# Designing a minibinder against a Bacteroidota acyl-CoA thioesterase

The target was an acyl-CoA thioesterase from Bacteroidota, possibly a single domain of the full protein. Enzymes of this kind hydrolyse acyl-CoA to a free acid and coenzyme A. The binding site consisted mostly of two loops, bordered by residues from helices and strands, and offered a mixture of nonpolar, hydroxyl-bearing and charged side chains.

Target sequence: MVQLSDKIKIRVRFSEVDSLTIVWHGHYLKYFEDAREALLSKYGLAYLEMYDQGYVAPIISAHCEYKLPLTYGDTAVIEAIFLNTEAAKIIIDYTITHGTSGKVVATGRTVQVFLDRVNRQLQLANPDFYTDWKGKWGLDV

Starting binder, a 68-residue minibinder: SIDYYYENMTAEDAEEFQARLKQAYELAKKALAAGILEEPSRKFIEHFGPQQENIEKAIEKARERDAQ

All structures and binding effects described here were computed by a prediction model, and none was measured in a laboratory.

Three binder helices met the site. The first lay against the target's Leu20, Ile22 and Tyr66 through Pro69. The second ran along target residues Leu68 to Asp74 and reached His98 and Lys103, while the third covered target residues from Phe14 to Thr21. Every change was made in the binder, and each design was compared with the working design, the best one up to that point.

## The aromatic contacts and the rim of the site

The first design combined Y5I and F44L, and predicted affinity decreased. Binder Tyr5 had rested against the target's Ile22, Tyr66, Lys67, Leu68 and Pro69, while binder Phe44 had covered the target's Phe14, Val17, Thr21 and Tyr72. The variant could not be placed confidently on the target. Smaller aliphatic side chains may have failed to replace the broad rings, although the two changes could not be judged separately.

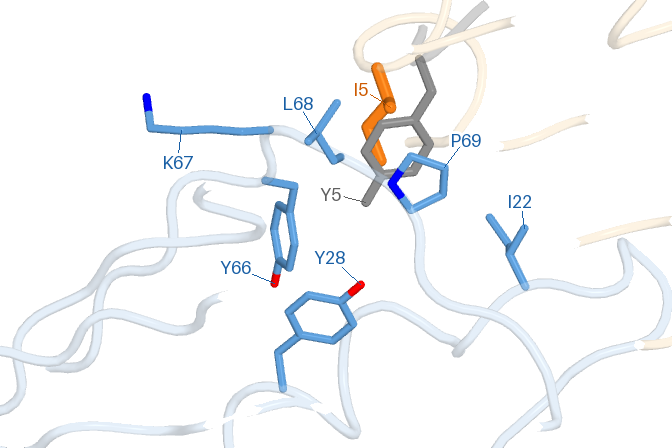
Y5I near target Ile22, Tyr28 and Tyr66 through Pro69, with the old side chain in gray, the new one in orange and target residues in blue. In every panel, a dashed line is a polar contact in that particular model; the text counts only contacts that most of the models share.

With L37A, predicted affinity stayed about the same. The leucine, in a binder loop, had leaned on the target's Phe14, which alanine only grazed. That contact apparently contributed little, and the starting sequence remained the working design.

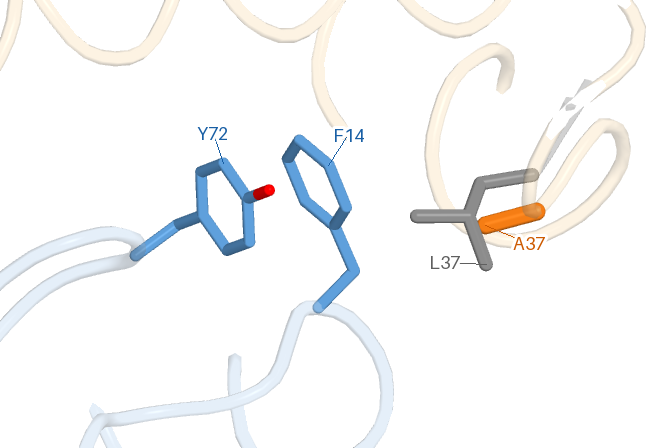
L37A beside target Phe14 and Tyr72.

H47D, in the third helix, increased predicted affinity. Histidine and aspartate both lay against the target's Ser19, so the contacts did not explain the gain. A short polar side chain is plausible beside a serine hydroxyl, but no new hydrogen bond appeared. Asp47 entered the working design.

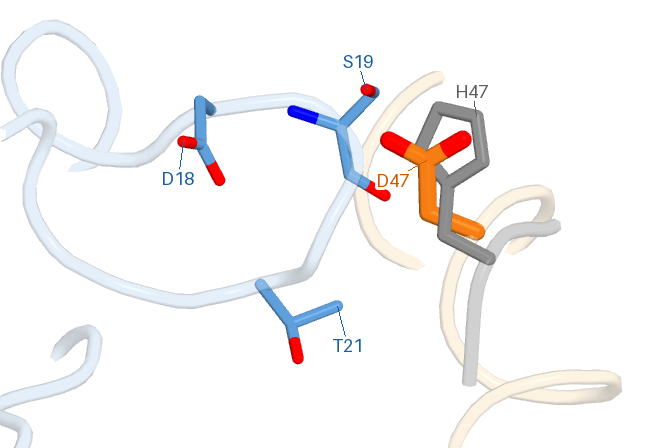
H47D with target Asp18, Ser19 and Thr21.

The design carrying R20E and F44N was expected to be a much weaker binder. Binder Arg20 had formed a salt bridge with the target's Asp74 and hydrogen bonds to its His98 and Pro69 backbone. Glutamate would bring like charges together and could not donate those bonds, while asparagine removed the ring at binder position 44. No reliable binding arrangement emerged, and either change could have been responsible.

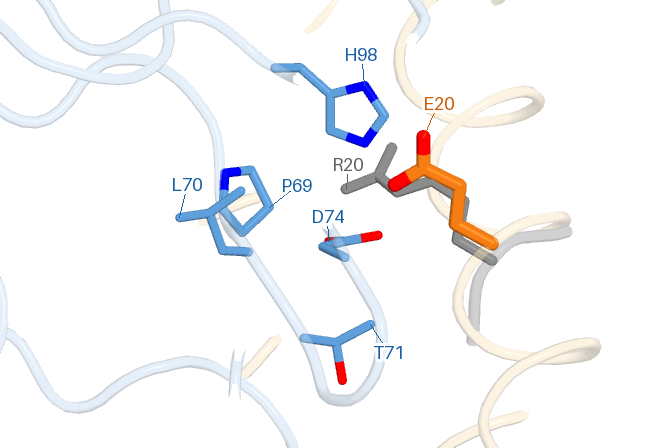
R20E, laid onto the earlier design's pose, with target Pro69, Leu70, Thr71, Asp74 and His98.

Predicted affinity decreased with D47L. Leucine kept the contact with the target's Ser19 and added one with its Thr21, but binder Phe44 lost touch with target Val17. The bulkier nonpolar group may have suited this polar rim poorly or nudged the neighbouring ring. Asp47 stayed.

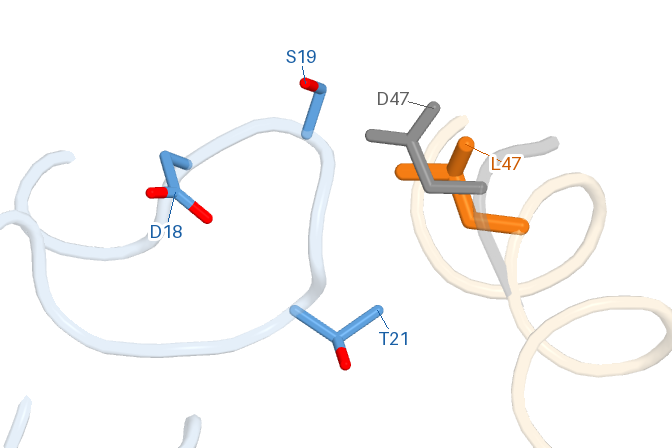
D47L next to target Asp18, Ser19 and Thr21.

L37E and S41A together produced an increase in predicted affinity. Glutamate still lay against the target's Phe14, as leucine had, and alanine now sat against that ring where serine had only brushed it. A methyl group suits an aromatic face, and alanine favours helices, so S41A offered a possible explanation, though it was never tested alone. Both changes were carried forward.

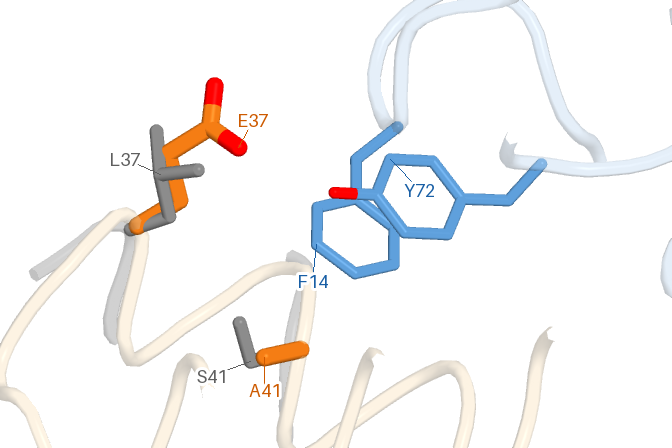
L37E and S41A around target Phe14 and Tyr72.

## The second helix and its neighbours along the target loops

Pairing L21Q with A24Y sharply decreased predicted affinity. Binder Leu21 had met the target's Thr71, and binder Ala24 had fitted against its Tyr72. The new sequence had no dependable placement on the target. Tyrosine may have been too large for a space filled by a methyl group, or glutamine too polar to replace leucine.

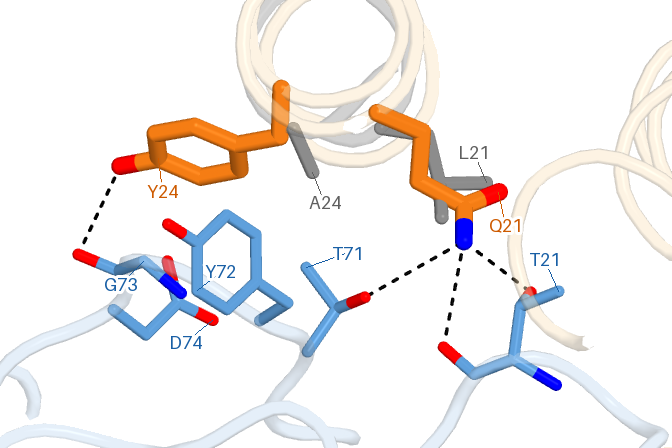
A24Y and L21Q near target Thr21 and Thr71 through Asp74.

R20E with A24E was likewise expected to give a far weaker binder. The pair removed the arginine's bonds to the target's Pro69, Asp74 and His98 and put a charged group where alanine had met target Tyr72. The complex could not be modelled with confidence. Repulsion from the target's Asp74 was a reasonable suspect, but both designs containing R20E also carried another change.

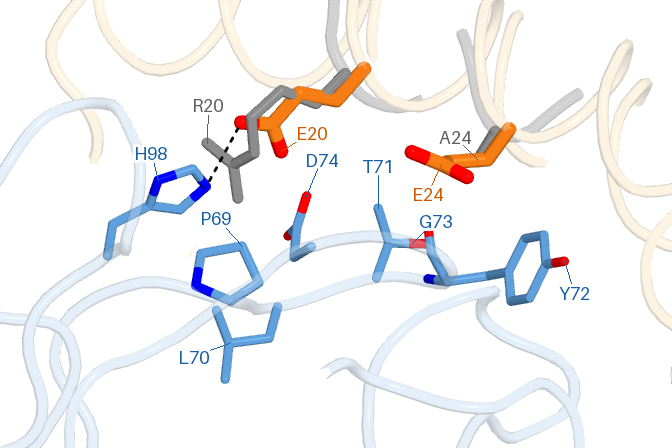
R20E and A24E facing target Pro69 through Asp74, and His98.

A large decrease in predicted affinity followed F44W and D47E. Tryptophan retained the target's Phe14 and Thr21 but lost its Val17 and Tyr72, so the larger ring reached less of the site. Glutamate still touched target Ser19. A poor fit of the tryptophan seemed likely, although the longer acid could also have mattered.

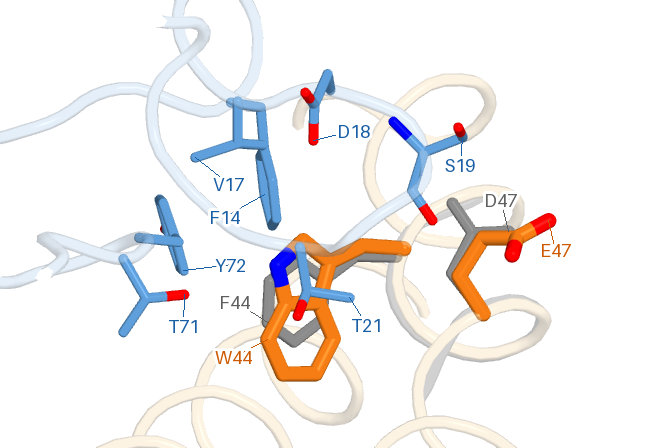
F44W and D47E among target Phe14, Val17, Asp18, Ser19, Thr21, Thr71 and Tyr72.

The design with E16D and F17I was expected to be a weaker binder. The shorter aspartate lost the salt bridge to the target's Lys103, and isoleucine kept target Pro69 while giving up Ile22 and Thr71. Elsewhere, binder Ile2 left target Ile22, and binder Met9 left target Leu68 and Pro69. Binder Leu21 gained target Thr21, but overall the interface appeared to have loosened well beyond the changed positions.

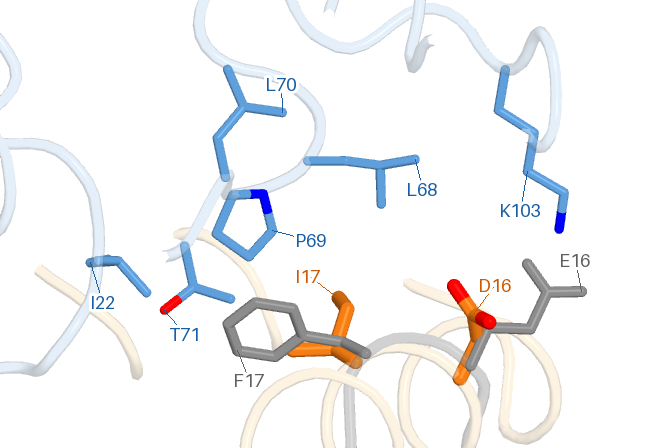
F17I and E16D with target Ile22, Leu68 through Thr71, and Lys103.

Predicted affinity increased with L27G and P40G. Binder Leu27 had rested on the target's Tyr72 and binder Pro40 on its Phe14, and the glycines scarcely reached either ring. Meanwhile, binder Ala31 came into contact with target Phe14. Removing bulk may have let the helices settle differently, despite the usual cost of glycine to helix stability. Both changes joined the working design.

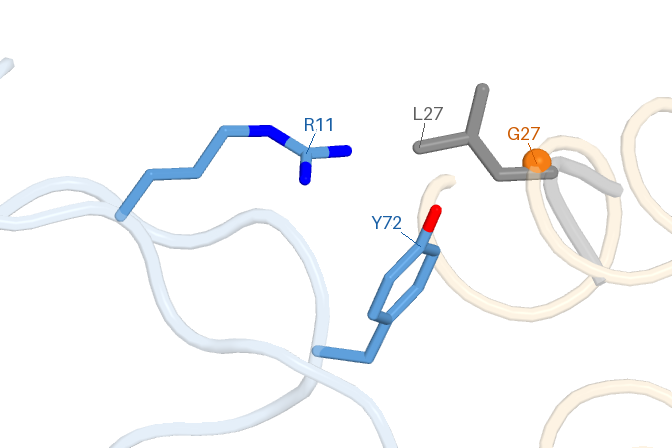
L27G near target Arg11 and Tyr72.

## The outer surface and the approach to Lys103

The charge reversals K30E and E53K left predicted affinity essentially unchanged. Neither binder position made a lasting contact with the target before or after, which was consistent with the lack of effect. The pair was not kept.

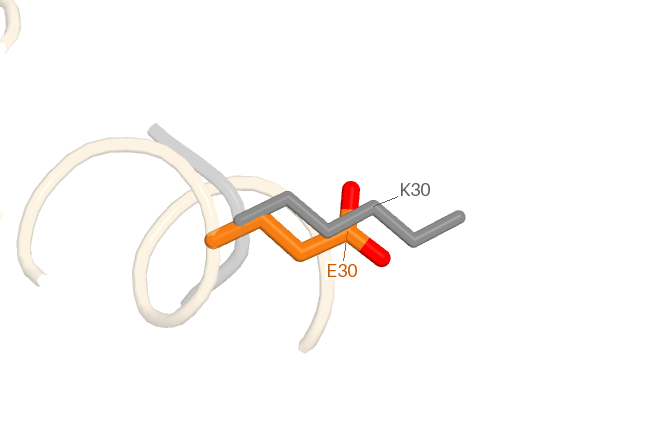
K30E, with no target residue close enough to be drawn.

K30E alone also made no appreciable difference to predicted affinity. Glutamate, like lysine, stayed clear of the target. This made it unlikely that the previous pair had concealed two opposing effects, and binder Lys30 remained.

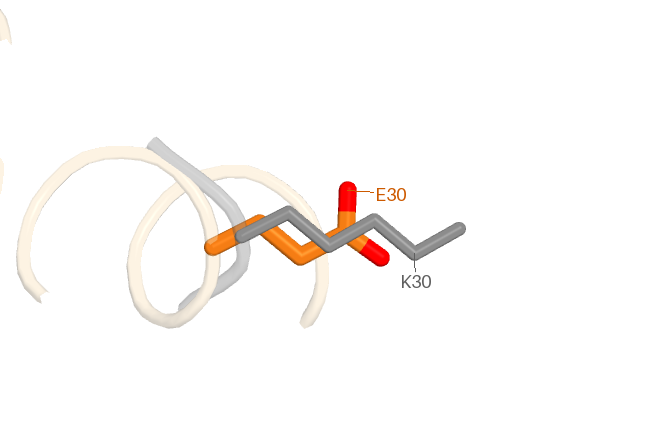
The single change K30E, with no target residue within drawing range.

With K43T, the design was expected to bind about as well as before. The lysine had only skimmed the target's Asp18 and Ser19, and threonine made no persistent contact. Having opposite charges near each other had apparently added little. The working design was unchanged.

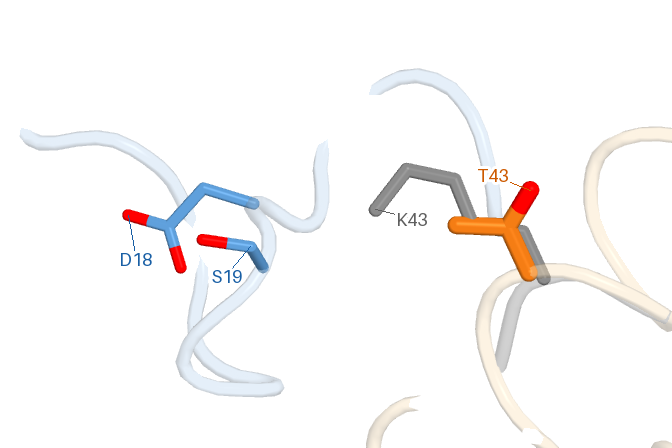
K43T beside target Asp18 and Ser19.

D13P caused a steep decrease in predicted affinity. Binder Asp13 had lain against the target's Leu68 and formed a salt bridge with its Lys103, whereas proline hardly reached either. Proline also lacks the backbone NH used in helical hydrogen bonding, so distortion of the second helix may have compounded the lost charge.

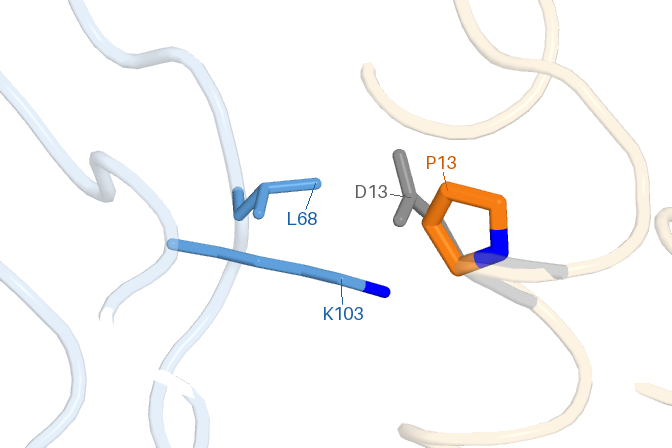
D13P with target Leu68 and Lys103.

## The nonpolar patches and their edges

Predicted affinity held steady with Y5F and F48Y. Binder Phe5 preserved the tyrosine's contacts with the target's Ile22 and Tyr66 through Pro69, suggesting that the ring mattered more than its hydroxyl. At binder position 48, either ring only brushed target Thr21. Neither change was adopted.

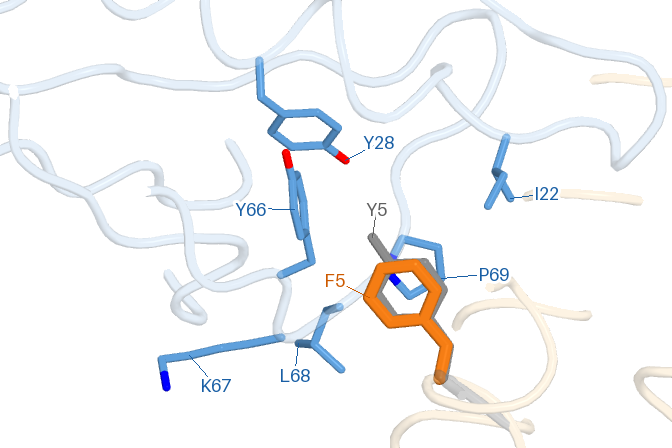
Y5F against target Ile22, Tyr28 and Tyr66 through Pro69.

L21A together with D47N was expected to make a weaker binder. Alanine largely withdrew from the target's Thr71, which leucine had covered, while asparagine stayed against target Ser19. The loss could have reflected the missing nonpolar bulk, the missing negative charge, or both.

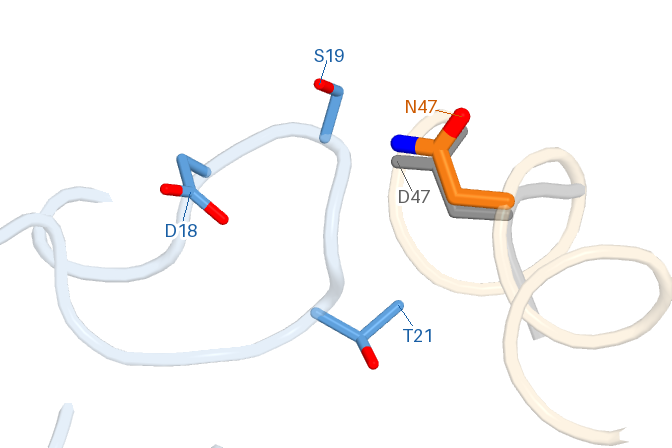
D47N near target Asp18, Ser19 and Thr21.

For F17Y and K43M, predicted affinity decreased. Tyrosine kept the target's Pro69 and Thr71 but lost its Ile22, and methionine made no lasting contact. Because K43T had already been tolerated, F17Y was the likelier cause, perhaps because its hydroxyl fitted poorly in this largely nonpolar patch.

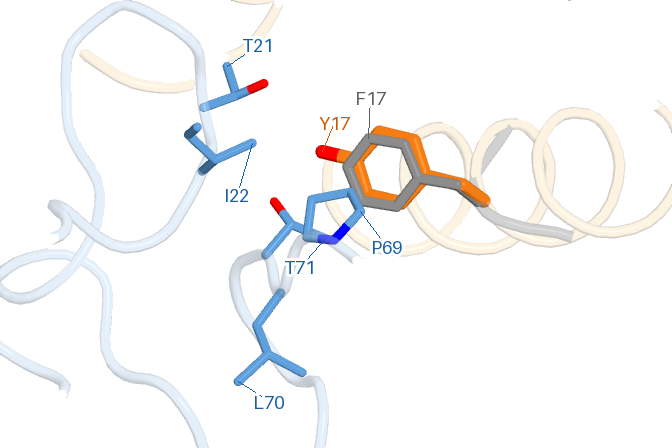
F17Y among target Thr21, Ile22, Pro69, Leu70 and Thr71.

The design combining Y25E and A31K was expected to be a stronger binder. Binder position 25 had no sustained target contact with either side chain. Ala31 had sat against the target's Phe14, whereas lysine only grazed that ring and target Tyr72. The contacts did not account for the improvement, and both changes were kept.

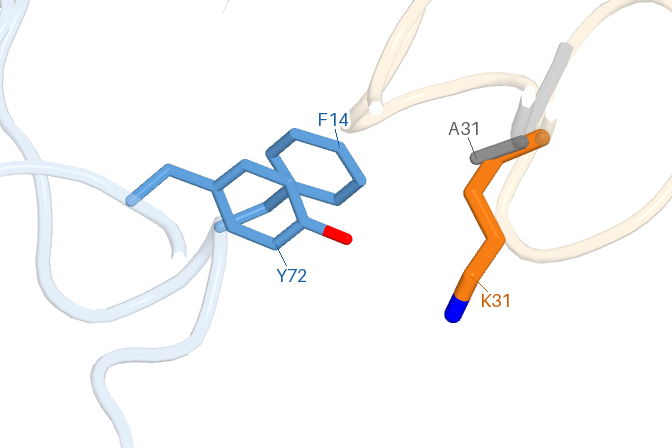
A31K beside target Phe14 and Tyr72.

## What the target wanted from a binder

That design was the best overall, with a confidently modelled interface and a large increase in predicted affinity over the start. It carried Y25E, L27G, A31K, L37E, P40G, S41A and H47D.

Final binder sequence: SIDYYYENMTAEDAEEFQARLKQAEEGAKKKLAAGIEEEGARKFIEDFGPQQENIEKAIEKARERDAQ

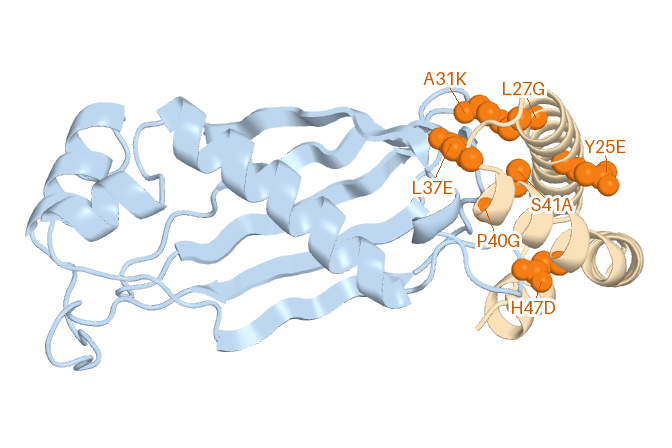
The whole final complex, with the target in pale blue, the binder in pale orange and side chains that differ from the start as orange spheres.

The predictions favoured keeping the aromatic centre of the interface. Binder position 5 accepted tyrosine or phenylalanine against the target's Ile22 and Tyr66 through Pro69. Phenylalanine fared best at binder position 17, over target Ile22, Pro69 and Thr71, and at position 44, over target Phe14, Val17, Thr21 and Tyr72. Between these rings, the favoured designs kept Leu21 against target Thr71 and a small Ala24 against target Tyr72. Most of this evidence came from paired changes, so individual contributions remained uncertain.

The predictions also favoured matching the target's charges, with binder Arg20 facing Asp74 and binder Asp13 and Glu16, alongside the untested Glu12, facing Lys103. Aspartate was the preferred residue at binder position 47, next to target Ser19. Gains came from the margins, including designs with small residues at binder positions 27, 40 and 41, while positions 30, 43 and 53 seemed indifferent to the changes tried.

The modelled results argued against proline at binder position 13, leucine at 47, an acid at 20, large or charged groups at 24, shrinking Leu21 or making it polar, and replacing the phenylalanines at 17 and 44, even with other aromatic rings.